User: A lysine on one helix of my target, a toxin, is surrounded by both chains of an antibody Fv. What holds it and the surface around it?

Target: MELCVNSYRLTKQAESEILDIFIYGVEQFGLRQAHFYKNEMKSCFQLLGDNPRMGRLAPAIGEGVRRHEHGSHIILYEIDGAGVLILTVVHGRSIRRLKL

Starting Fv: VH: QVQLVESGGGVVRPGRSLRLSCAASGFAFFITSMNWVRQAPGKGLEWVAYIIVFGGSTYYRDSVKGRFTISRDDSKNTLYLQMNSLRTEDTAVYYCARINVGLDPGGEVVSKTDVWGLGTTVTVSS VL: DIVMTQSPLSLSVTPGEPASISCRSSQSVVNIKGLNFLDWYLQKPGHSPQLLIYLASKRASGVPDRFSGSGSGTEYTLKISRVEAEDVGVYYCMQNLHSRDTFGQGTKLEIK

Computed backbone of the complex, before any changes:
């Protein structure tokens, strides 16, 4: 069985936001739950990498930008070769502040 | 007190392997991202490889992809670079560098490569 | 990959005078939130690189205020308001917008 080599990359913005989400999770729910949510988010990124067009187009944010909801967060990404580039991970309430 | 110390460099023939280590101290290693950057004699800086926080994703410059593997052991505060199938053009001083990521209290991104090791020299020659 | 082009590649400056180094990227290094992912480094002779400026304009801890960075999009500038003897070395710009960082060629600064 040959593995499909679709991947995701994270911007520095997304890395910073994921770390912030993890630290918040530790403070609010403890280390075990924070790791669980982090791992679910990583799996979600891989799912997007395997299925780059599954998120809806969000042209008001930027040409080629797509959005996908995961829990209380919205993942904004774009197609990057055979996979995706994760641009930012925002709280759903904050999506309007990205200035379309 | 924040410190990065590389080791594992040496002189080898083309086609051989080396494993570089980077020992970190004085900071919470497991919440940082890490780079390897190299500098050939008399040349500029060249990014080699990047491993994100929590050790999930790895990224490589095209010329080393498939030959080099970046990895980390957060329990030992150590970053690694496994270098296989070495070529003469891989001759360089190899630096590890910390990428401090996160958000400041105002919510703005902090992403800075603020700590560098002293480097370890790799020489690939016949 | 994003190509970073520095100019000049060499600079000879009288102590106390200003210096300016420019860096151009082959494509924008501005992220979706408008931040400029451009760093400046100094490598003094015989030393490892040290961070001077990150996010185009923010000074790293311990960096004197005579160093300043500016620019946006694809064009960036490092300025030294009054060059001192300790400023000799090679200056690099670097983009780190995504996970595939790239450096400029370097600018060697010397004292006349």
């Amino acid at each position: 069985m040959e593995l499909c080599v679709n991947s995701y990359r994270l911007t520095k913005q997304a890395e910073s936001e994921i770390l912030d989400i993890f630290i918040y999770g530790v403070e609010q729910f403890g280390l075990r739950q924070a790791h669980f949510y982090k791992n679910e988010m990583k799996s979600c990124f891989q799912l997007l990498g395997d299925n780059p067009r599954m998120g809806r187009l969000a042209p008001a944010i930027g040409e080629g930008v797509r959005r996908h909801e995961h829990g209380s967060h919205i993942i904004l990404y774009e197609i990057d070769g055979a996979g995706v580039l994760i641009l930012t991970v925002v709280h759903g309430r904050s999506i309007r502040r990205l200035k379309l | 007190q924040v410190q990065l110390v590389e080791s594992g460099g040496g002189v080898v023939r083309p086609g051989r392997s080396l494993r570089l280590s980077c020992a970190a101290s004085g900071f919470a290693f497991f919440i940082t991202s890490m780079n390897w950057v190299r500098q050939a004699p008399g040349k500029g800086l060249e990014w080699v490889a990047y491993i994100i926080v929590f050790g999930g994703s790895t990224y490589y410059r095209d010329s080393v992809k498939g030959r080099f593997t970046i990895s980390r052991d957060d329990s030992k505060n150590t970053l690694y670079l496994q270098m296989n199938s070495l070529r003469t053009e891989d001759t360089a001083v190899y630096y590890c560098a910390r990428i401090n990521v996160g958000l400041d209290p105002g919510g703005e991104v902090v992403s800075k490569t603020d700590v560098w090791g002293l480097g370890t020299t790799v020489t690939v020659s016949s | 990959d994003i190509v970073m082009t520095q100019s000049p590649l060499s600079l000879s400056v009288t102590p106390g005078e200003p210096a300016s180094i420019s860096c151009r990227s082959s494509q924008s290094v501005v992220n979706i939130k408008g931040l400029n992912f451009l760093d400046w480094y100094l490598q003094k002779p015989g030393h490892s690189p040290q961070l001077l400026i990150y996010l185009a304009s923010k000074r790293a801890s311990g960096v004197p205020d005579r160093f300043s960075g500016s620019g946006s999009g694809t064009e960036y500038t490092l300025k030294i308001s009054r060059v001192e003897a300790e400023d000799v070395g090679v200056y690099y710009c670097m983009q780190n917008l995504h996970s595939r960082d790239t450096f400029g060629q370097g600018t060697k600064l010397e004292i006349k």

Expert: Every structure and binding outcome here comes from computation, not measurement. Fv residues carry HC or LC for heavy or light chain, unprefixed residues are the toxin's, and numbering runs sequentially along each chain.

That lysine, K12, forms a salt bridge with LC D101, hydrogen-bonds to the CDR-L3 backbone and lies against HC Y50 and LC F37. Along the same helix, Q13 and E17 face CDR-L1, E15 meets CDR-H1 and CDR-H2, and S16 meets CDR-H3. This Fv is the first template, meaning the best design so far, against which a variant is judged.

User: Briefly, what does HC I52L do to binding?

Expert: It impairs predicted binding, so the template stays. HC I52, in CDR-H2, rests against E15. With leucine, which branches one carbon farther from the backbone, the complex cannot be modelled reliably, so there are no new contacts to explain the loss.

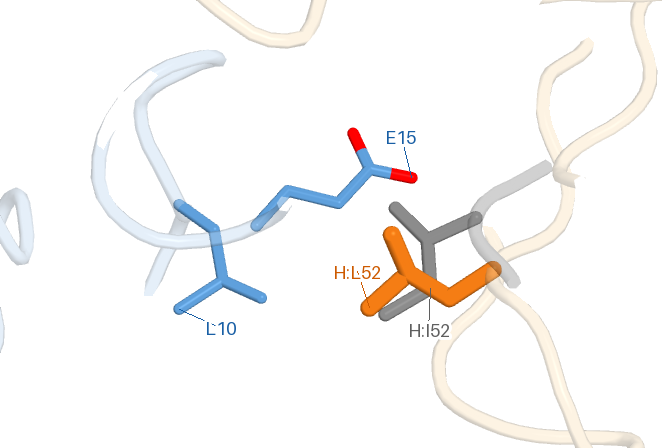
HC I52L beside toxin L10 and E15, with the old side chain gray, the new one orange and the toxin's residues blue. Here and below, any dashes link polar atoms that lie close in one sampled model; the text goes by what most predictions agree on, which may be fewer bonds.

User: Does the variant with HC V101I and LC D101A lose or gain affinity relative to the template?

Expert: Neither gain nor loss is predicted, and the pair is not kept. In CDR-H3, HC V101 only grazes E15, S16 and L19, while the larger isoleucine settles against K12 and E15. In CDR-L3, alanine gives up the salt bridge to K12, though LC L97 gains a backbone-to-backbone hydrogen bond with that lysine. Gains may offset the lost charge pair, or both mutations may matter little.

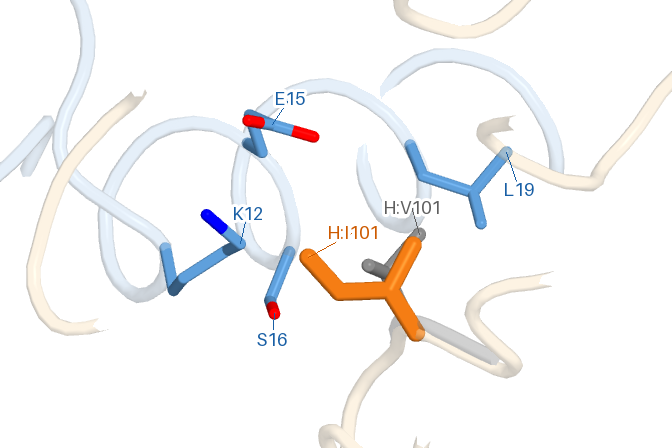
HC V101I with toxin K12, E15, S16 and L19.

User: I need a binder at least as good as the template. Does LC N31S clear that bar?

Expert: Yes, its predicted binding surpasses it by far, and this variant becomes the template. The asparagine in CDR-L1 hydrogen-bonds to Q13. Serine keeps that bond and also fits snugly against the glutamine. Around it, LC F37 gains contact with Q13, LC I32 with L76, and HC V101 with S16. A shorter polar side chain plausibly lets the Fv sit closer without sacrificing the hydrogen bond.

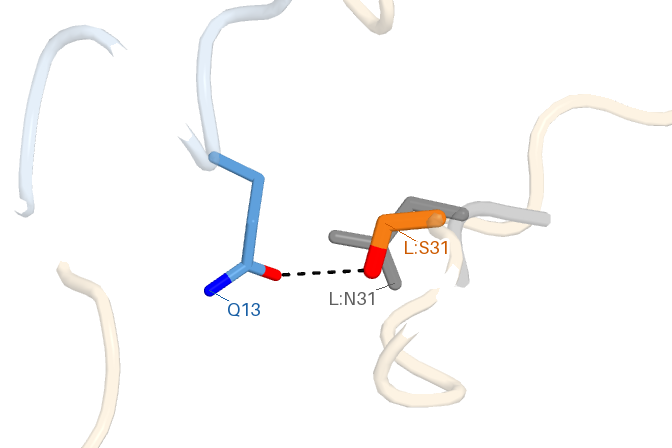
LC N31S next to toxin Q13.

User: Classify the effect of HC V109W on binding as increased, decreased or unchanged.

Expert: Decreased, and sharply, in the prediction. The template's valine, in CDR-H3, lies against the helix at Q13 and S16. The tryptophan variant yields no trustworthy bound arrangement. Its large indole ring may not fit so near the helix, though that is only an inference. The template keeps valine.

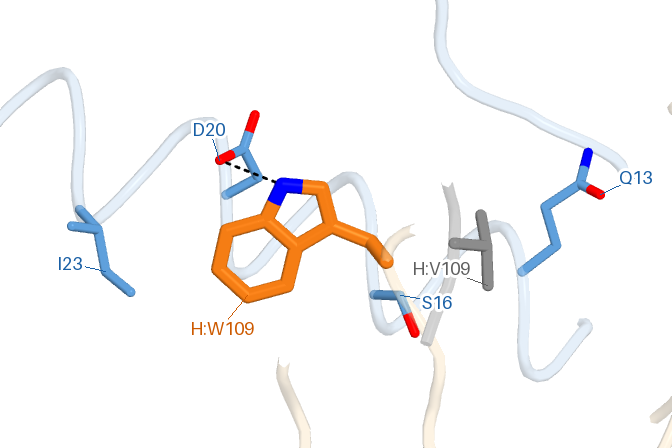
HC V109W with toxin Q13, S16, D20 and I23.

User: Report the expected binding outcome of HC G55D relative to the template.

Expert: Likely improved, and the mutation is carried forward. Glycine at this CDR-H2 position makes no lasting contact, whereas aspartate hydrogen-bonds to Y8 and lies against K42. A carboxylate suits a spot between a tyrosine and a positively charged lysine, although no salt bridge is modelled. The loop also seems to shift: HC F54 trades L19 and F22 for L10 and K42, and HC I52 reaches L10. Nearby, HC S33 loses its hydrogen bond to E15.

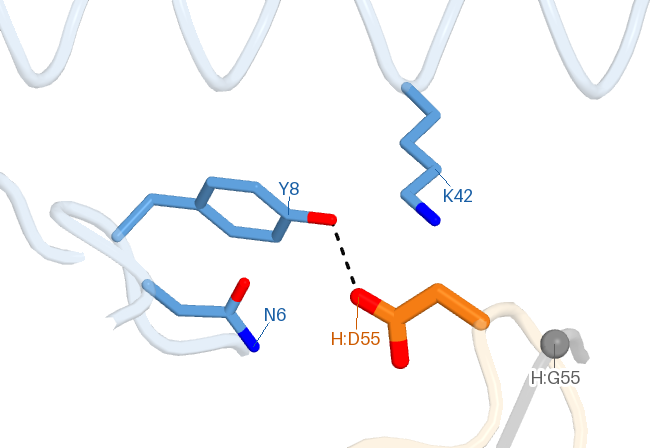
HC G55D among toxin N6, Y8 and K42.

User: Does the variant with HC D55I and LC I32L outperform the template at binding?

Expert: No, it is predicted to underperform by a wide margin, and both mutations are dropped. HC I55 touches I18 and K42 and bonds to K42 through its backbone, but cannot make the aspartate's hydrogen bond to Y8. In CDR-L1, LC I32 covers a largely hydrophobic patch of I61, V65, L76, L87 and T88. Leucine, equally large but differently shaped, loses V65 and T88. Either the missing polar bond or the poorer fit could be responsible, or both.

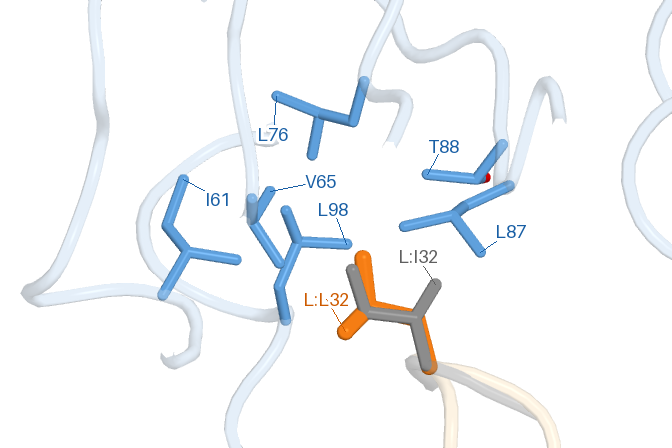
LC I32L with toxin I61, V65, L76, L87, T88 and L98.

User: In short, what do HC Y59Q and LC I32H together do to binding?

Expert: They severely impair computed binding, so the template stands. HC Y59, in CDR-H2, leans on R9, which glutamine hardly reaches. LC H32 touches L87 and L100 but lets go of the rest of the isoleucine's patch, and the backbone hydrogen bond from HC V110 to S16 disappears too. A flat, polar imidazole probably suits that aliphatic surface poorly, but its share of the loss cannot be separated from the glutamine's.

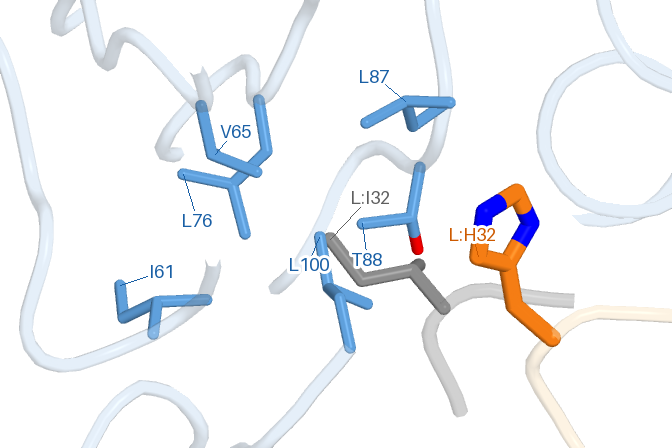
LC I32H with toxin I61, V65, L76, L87, T88 and L100.

User: Tell me whether HC V110I loses or gains affinity.

Expert: Neither, as modelled, and valine stays. This CDR-H3 residue hydrogen-bonds to S16 through its backbone, and isoleucine does the same. The side chain takes no part in that bond, which is probably why an extra carbon makes little difference.

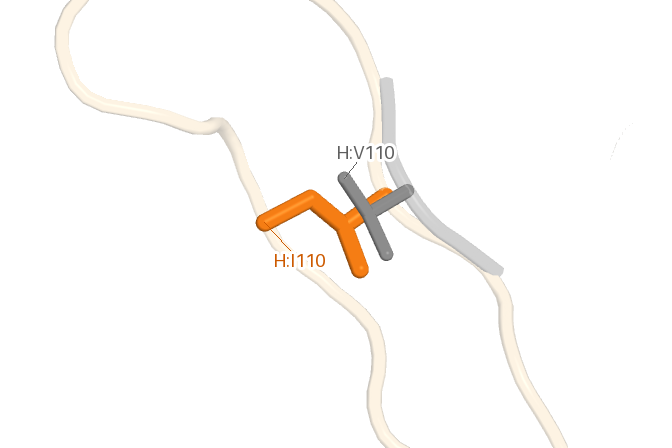
HC V110I, with no toxin residue near enough to be drawn.

User: Is the HC I52K variant at least as good a binder as the template?

Expert: No, it is predicted to fall short and is set aside. Isoleucine rests on L10 and E15. Lysine keeps touching E15, adds a salt bridge to it and hydrogen-bonds to the L10 backbone, but the nonpolar contact with L10 goes, as does that between LC H98 and L85. Stripping water from a charged group may cost more than the new bonds repay. A salt bridge alone does not guarantee a gain.

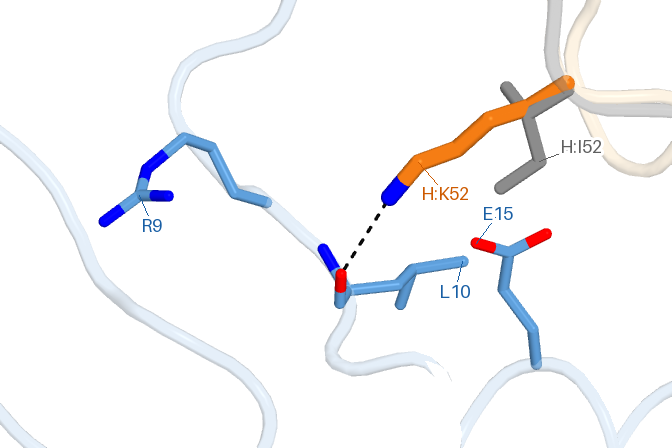
HC I52K beside toxin R9, L10 and E15.

User: Is binding increased, decreased or unchanged with HC E108N?

Expert: Essentially unchanged in the prediction, so the template keeps glutamate. Neither side chain at this CDR-H3 position holds a steady contact with the toxin, so removing the charge seems to matter little. HC V101 picks up a contact with E15, to no evident benefit.

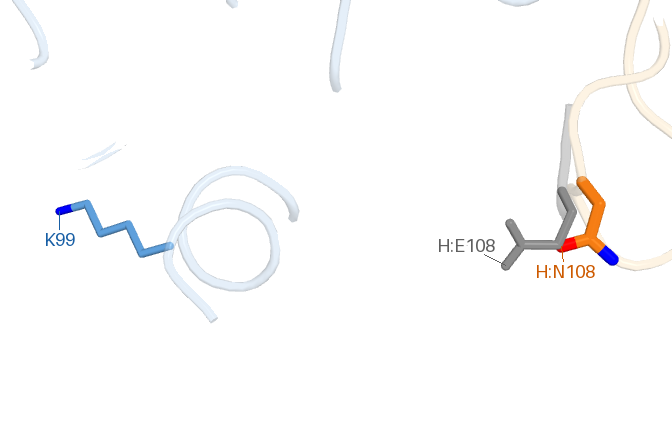
HC E108N with toxin K99.

User: What is the expected binding outcome of LC L97Y?

Expert: Likely comparable to the template, which is retained. Leucine and tyrosine at this CDR-L3 position make the same backbone-to-backbone hydrogen bond with K12. The ring adds contact with T11, while neighbouring LC H98 loses its backbone bond to K12. The two changes may roughly cancel.

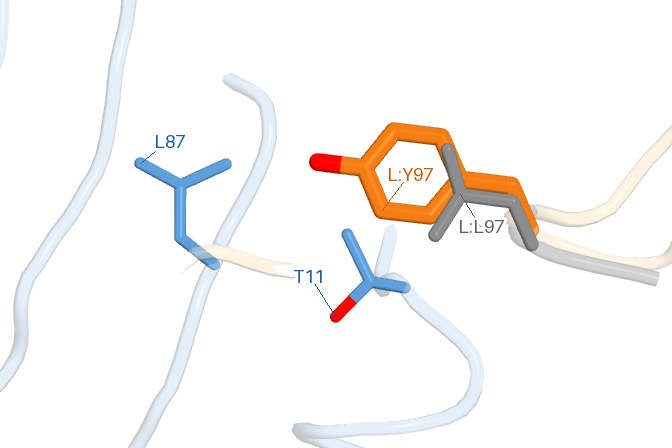
LC L97Y near toxin T11 and L87.

User: Does HC I52S combined with LC H98I outperform the template?

Expert: No, they are expected to bind alike, and neither mutation is adopted. HC S52 replaces packing against L10 and E15 with a hydrogen bond to E15. HC S33 also bonds to that glutamate again, while HC Y50 stops pressing against it. In CDR-L3, LC I98 keeps the histidine's contact with L85 and backbone bond to K12 but loses T11. A small, neutral donor may be an acceptable partner for E15, unless the light-chain mutation is masking a cost.

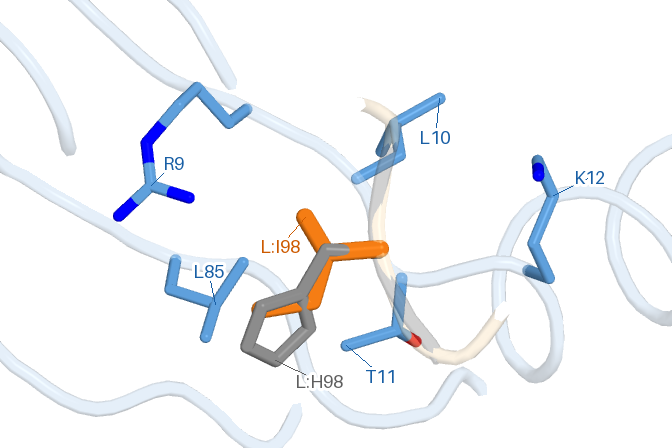
LC H98I with toxin R9, L10, T11, K12 and L85.

User: Briefly, how do HC V109S and LC H98V affect binding?

Expert: They improve predicted binding, and both enter the template. HC V109 lies against S16, whereas serine lies against Q13. LC V98 holds on to L85 but, in this model, lacks the histidine's contact with T11 and backbone bond to K12. Elsewhere, HC I31 leaves L19 and HC I99 leaves K12. These contacts do not explain the gain. Smaller side chains may ease the fit, but neither mutation can be credited alone.

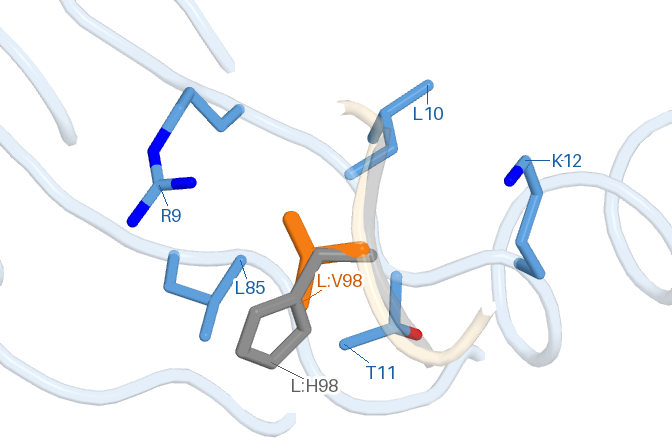
LC H98V with toxin R9, L10, T11, K12 and L85.

User: Does the variant with HC Y59D and LC N96D lose or gain affinity?

Expert: It loses predicted affinity and is not kept. In this template HC Y59 only brushes N6, Y8 and R9, and aspartate makes no stable contact at all. LC position 96, in CDR-L3, skims K12 with either side chain, so the added charge finds no salt bridge. The clearest change is indirect: HC Y50 loses its packing against K12 and E15 and its hydrogen bond to E15. That may account for the loss, though which mutation causes it is unclear.

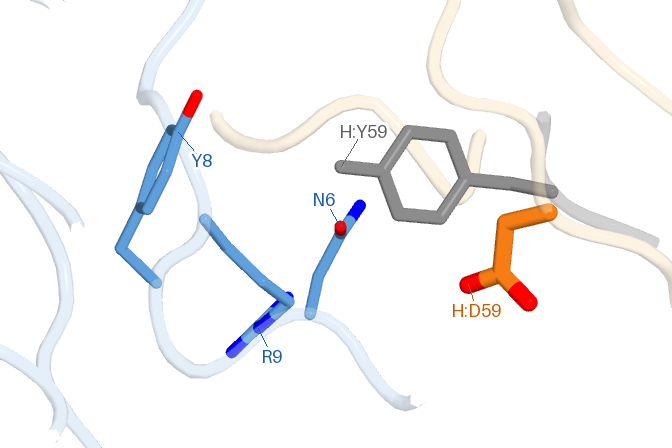
HC Y59D near toxin N6, Y8 and R9.

User: The bar is still a binder at least as good as the template. Does HC V101Q clear it?

Expert: Yes, it surpasses it in modelled binding and becomes the template. The valine here rests on S16 and L19. Glutamine gives up L19, stays against S16 and hydrogen-bonds to E15. Along CDR-H3, HC L103 gains contact with E17 and HC S109 bonds to the Q13 backbone. The longer side chain probably helps by bringing a neutral hydrogen-bond donor to the glutamate, which neither valine nor isoleucine can offer.

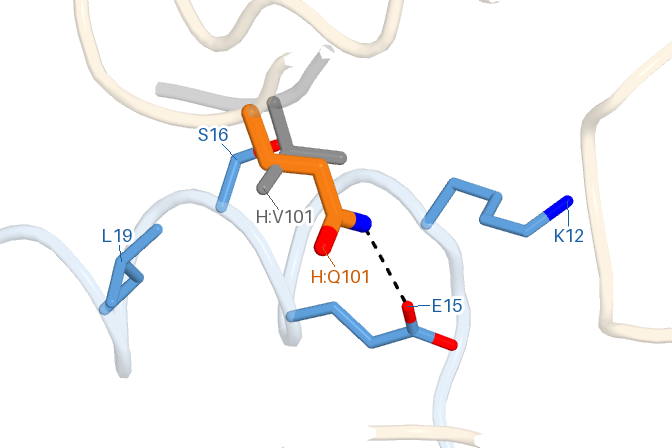
HC V101Q with toxin K12, E15, S16 and L19.

User: Which design is best overall?

Expert: The one carrying HC G55D, HC V101Q, HC V109S, LC N31S and LC H98V. Its predicted binding is far better than the starting Fv's, and its interface is modelled with confidence.

Final Fv: VH: QVQLVESGGGVVRPGRSLRLSCAASGFAFFITSMNWVRQAPGKGLEWVAYIIVFDGSTYYRDSVKGRFTISRDDSKNTLYLQMNSLRTEDTAVYYCARINQGLDPGGESVSKTDVWGLGTTVTVSS VL: DIVMTQSPLSLSVTPGEPASISCRSSQSVVSIKGLNFLDWYLQKPGHSPQLLIYLASKRASGVPDRFSGSGSGTEYTLKISRVEAEDVGVYYCMQNLVSRDTFGQGTKLEIK

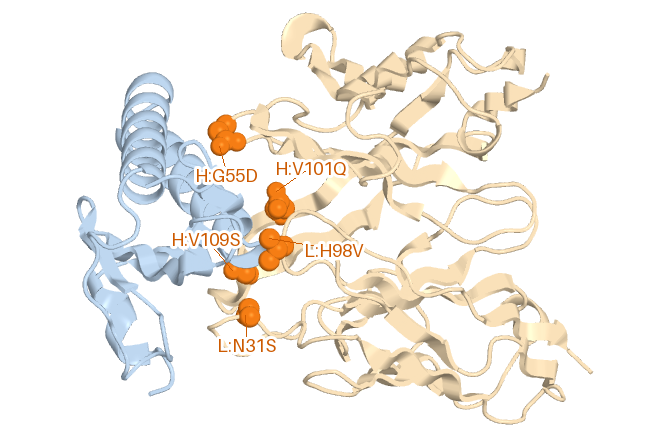
The whole final complex, with the toxin pale blue, the Fv pale orange and the side chains that differ from the start as orange spheres.

User: What does this toxin want from a binder?

Expert: The predictions favor a close, largely polar fit along the helix from K12 to D20. K12 sits against the aromatic rings of HC Y50 and LC F37 and pairs with LC D101, although that salt bridge is not shown to be essential. Q13 takes hydrogen bonds from small side chains, with serine clearly favored at LC 31 and, on the evidence of a paired mutation, at HC 109. E15 suits neutral donors such as HC Y50 and HC Q101, while E17 pairs with LC K33.

On the flanks they favor well-shaped hydrophobic groups: LC I32 on the patch around I61 and L87, LC V98 on L85, HC I52 on L10, and HC F54 among L10, I18 and F45. Beside that phenylalanine, aspartate at HC 55 suits Y8 and K42.

They disfavor tryptophan's bulk at HC 109 and leucine or lysine at HC 52. Replacing LC I32 or HC Y59 also looks risky, though those mutations appear only in pairs. Little is expected from side-chain changes at HC 108, which makes no steady contact, or at HC 110 and LC 97, which hold the toxin through their backbones.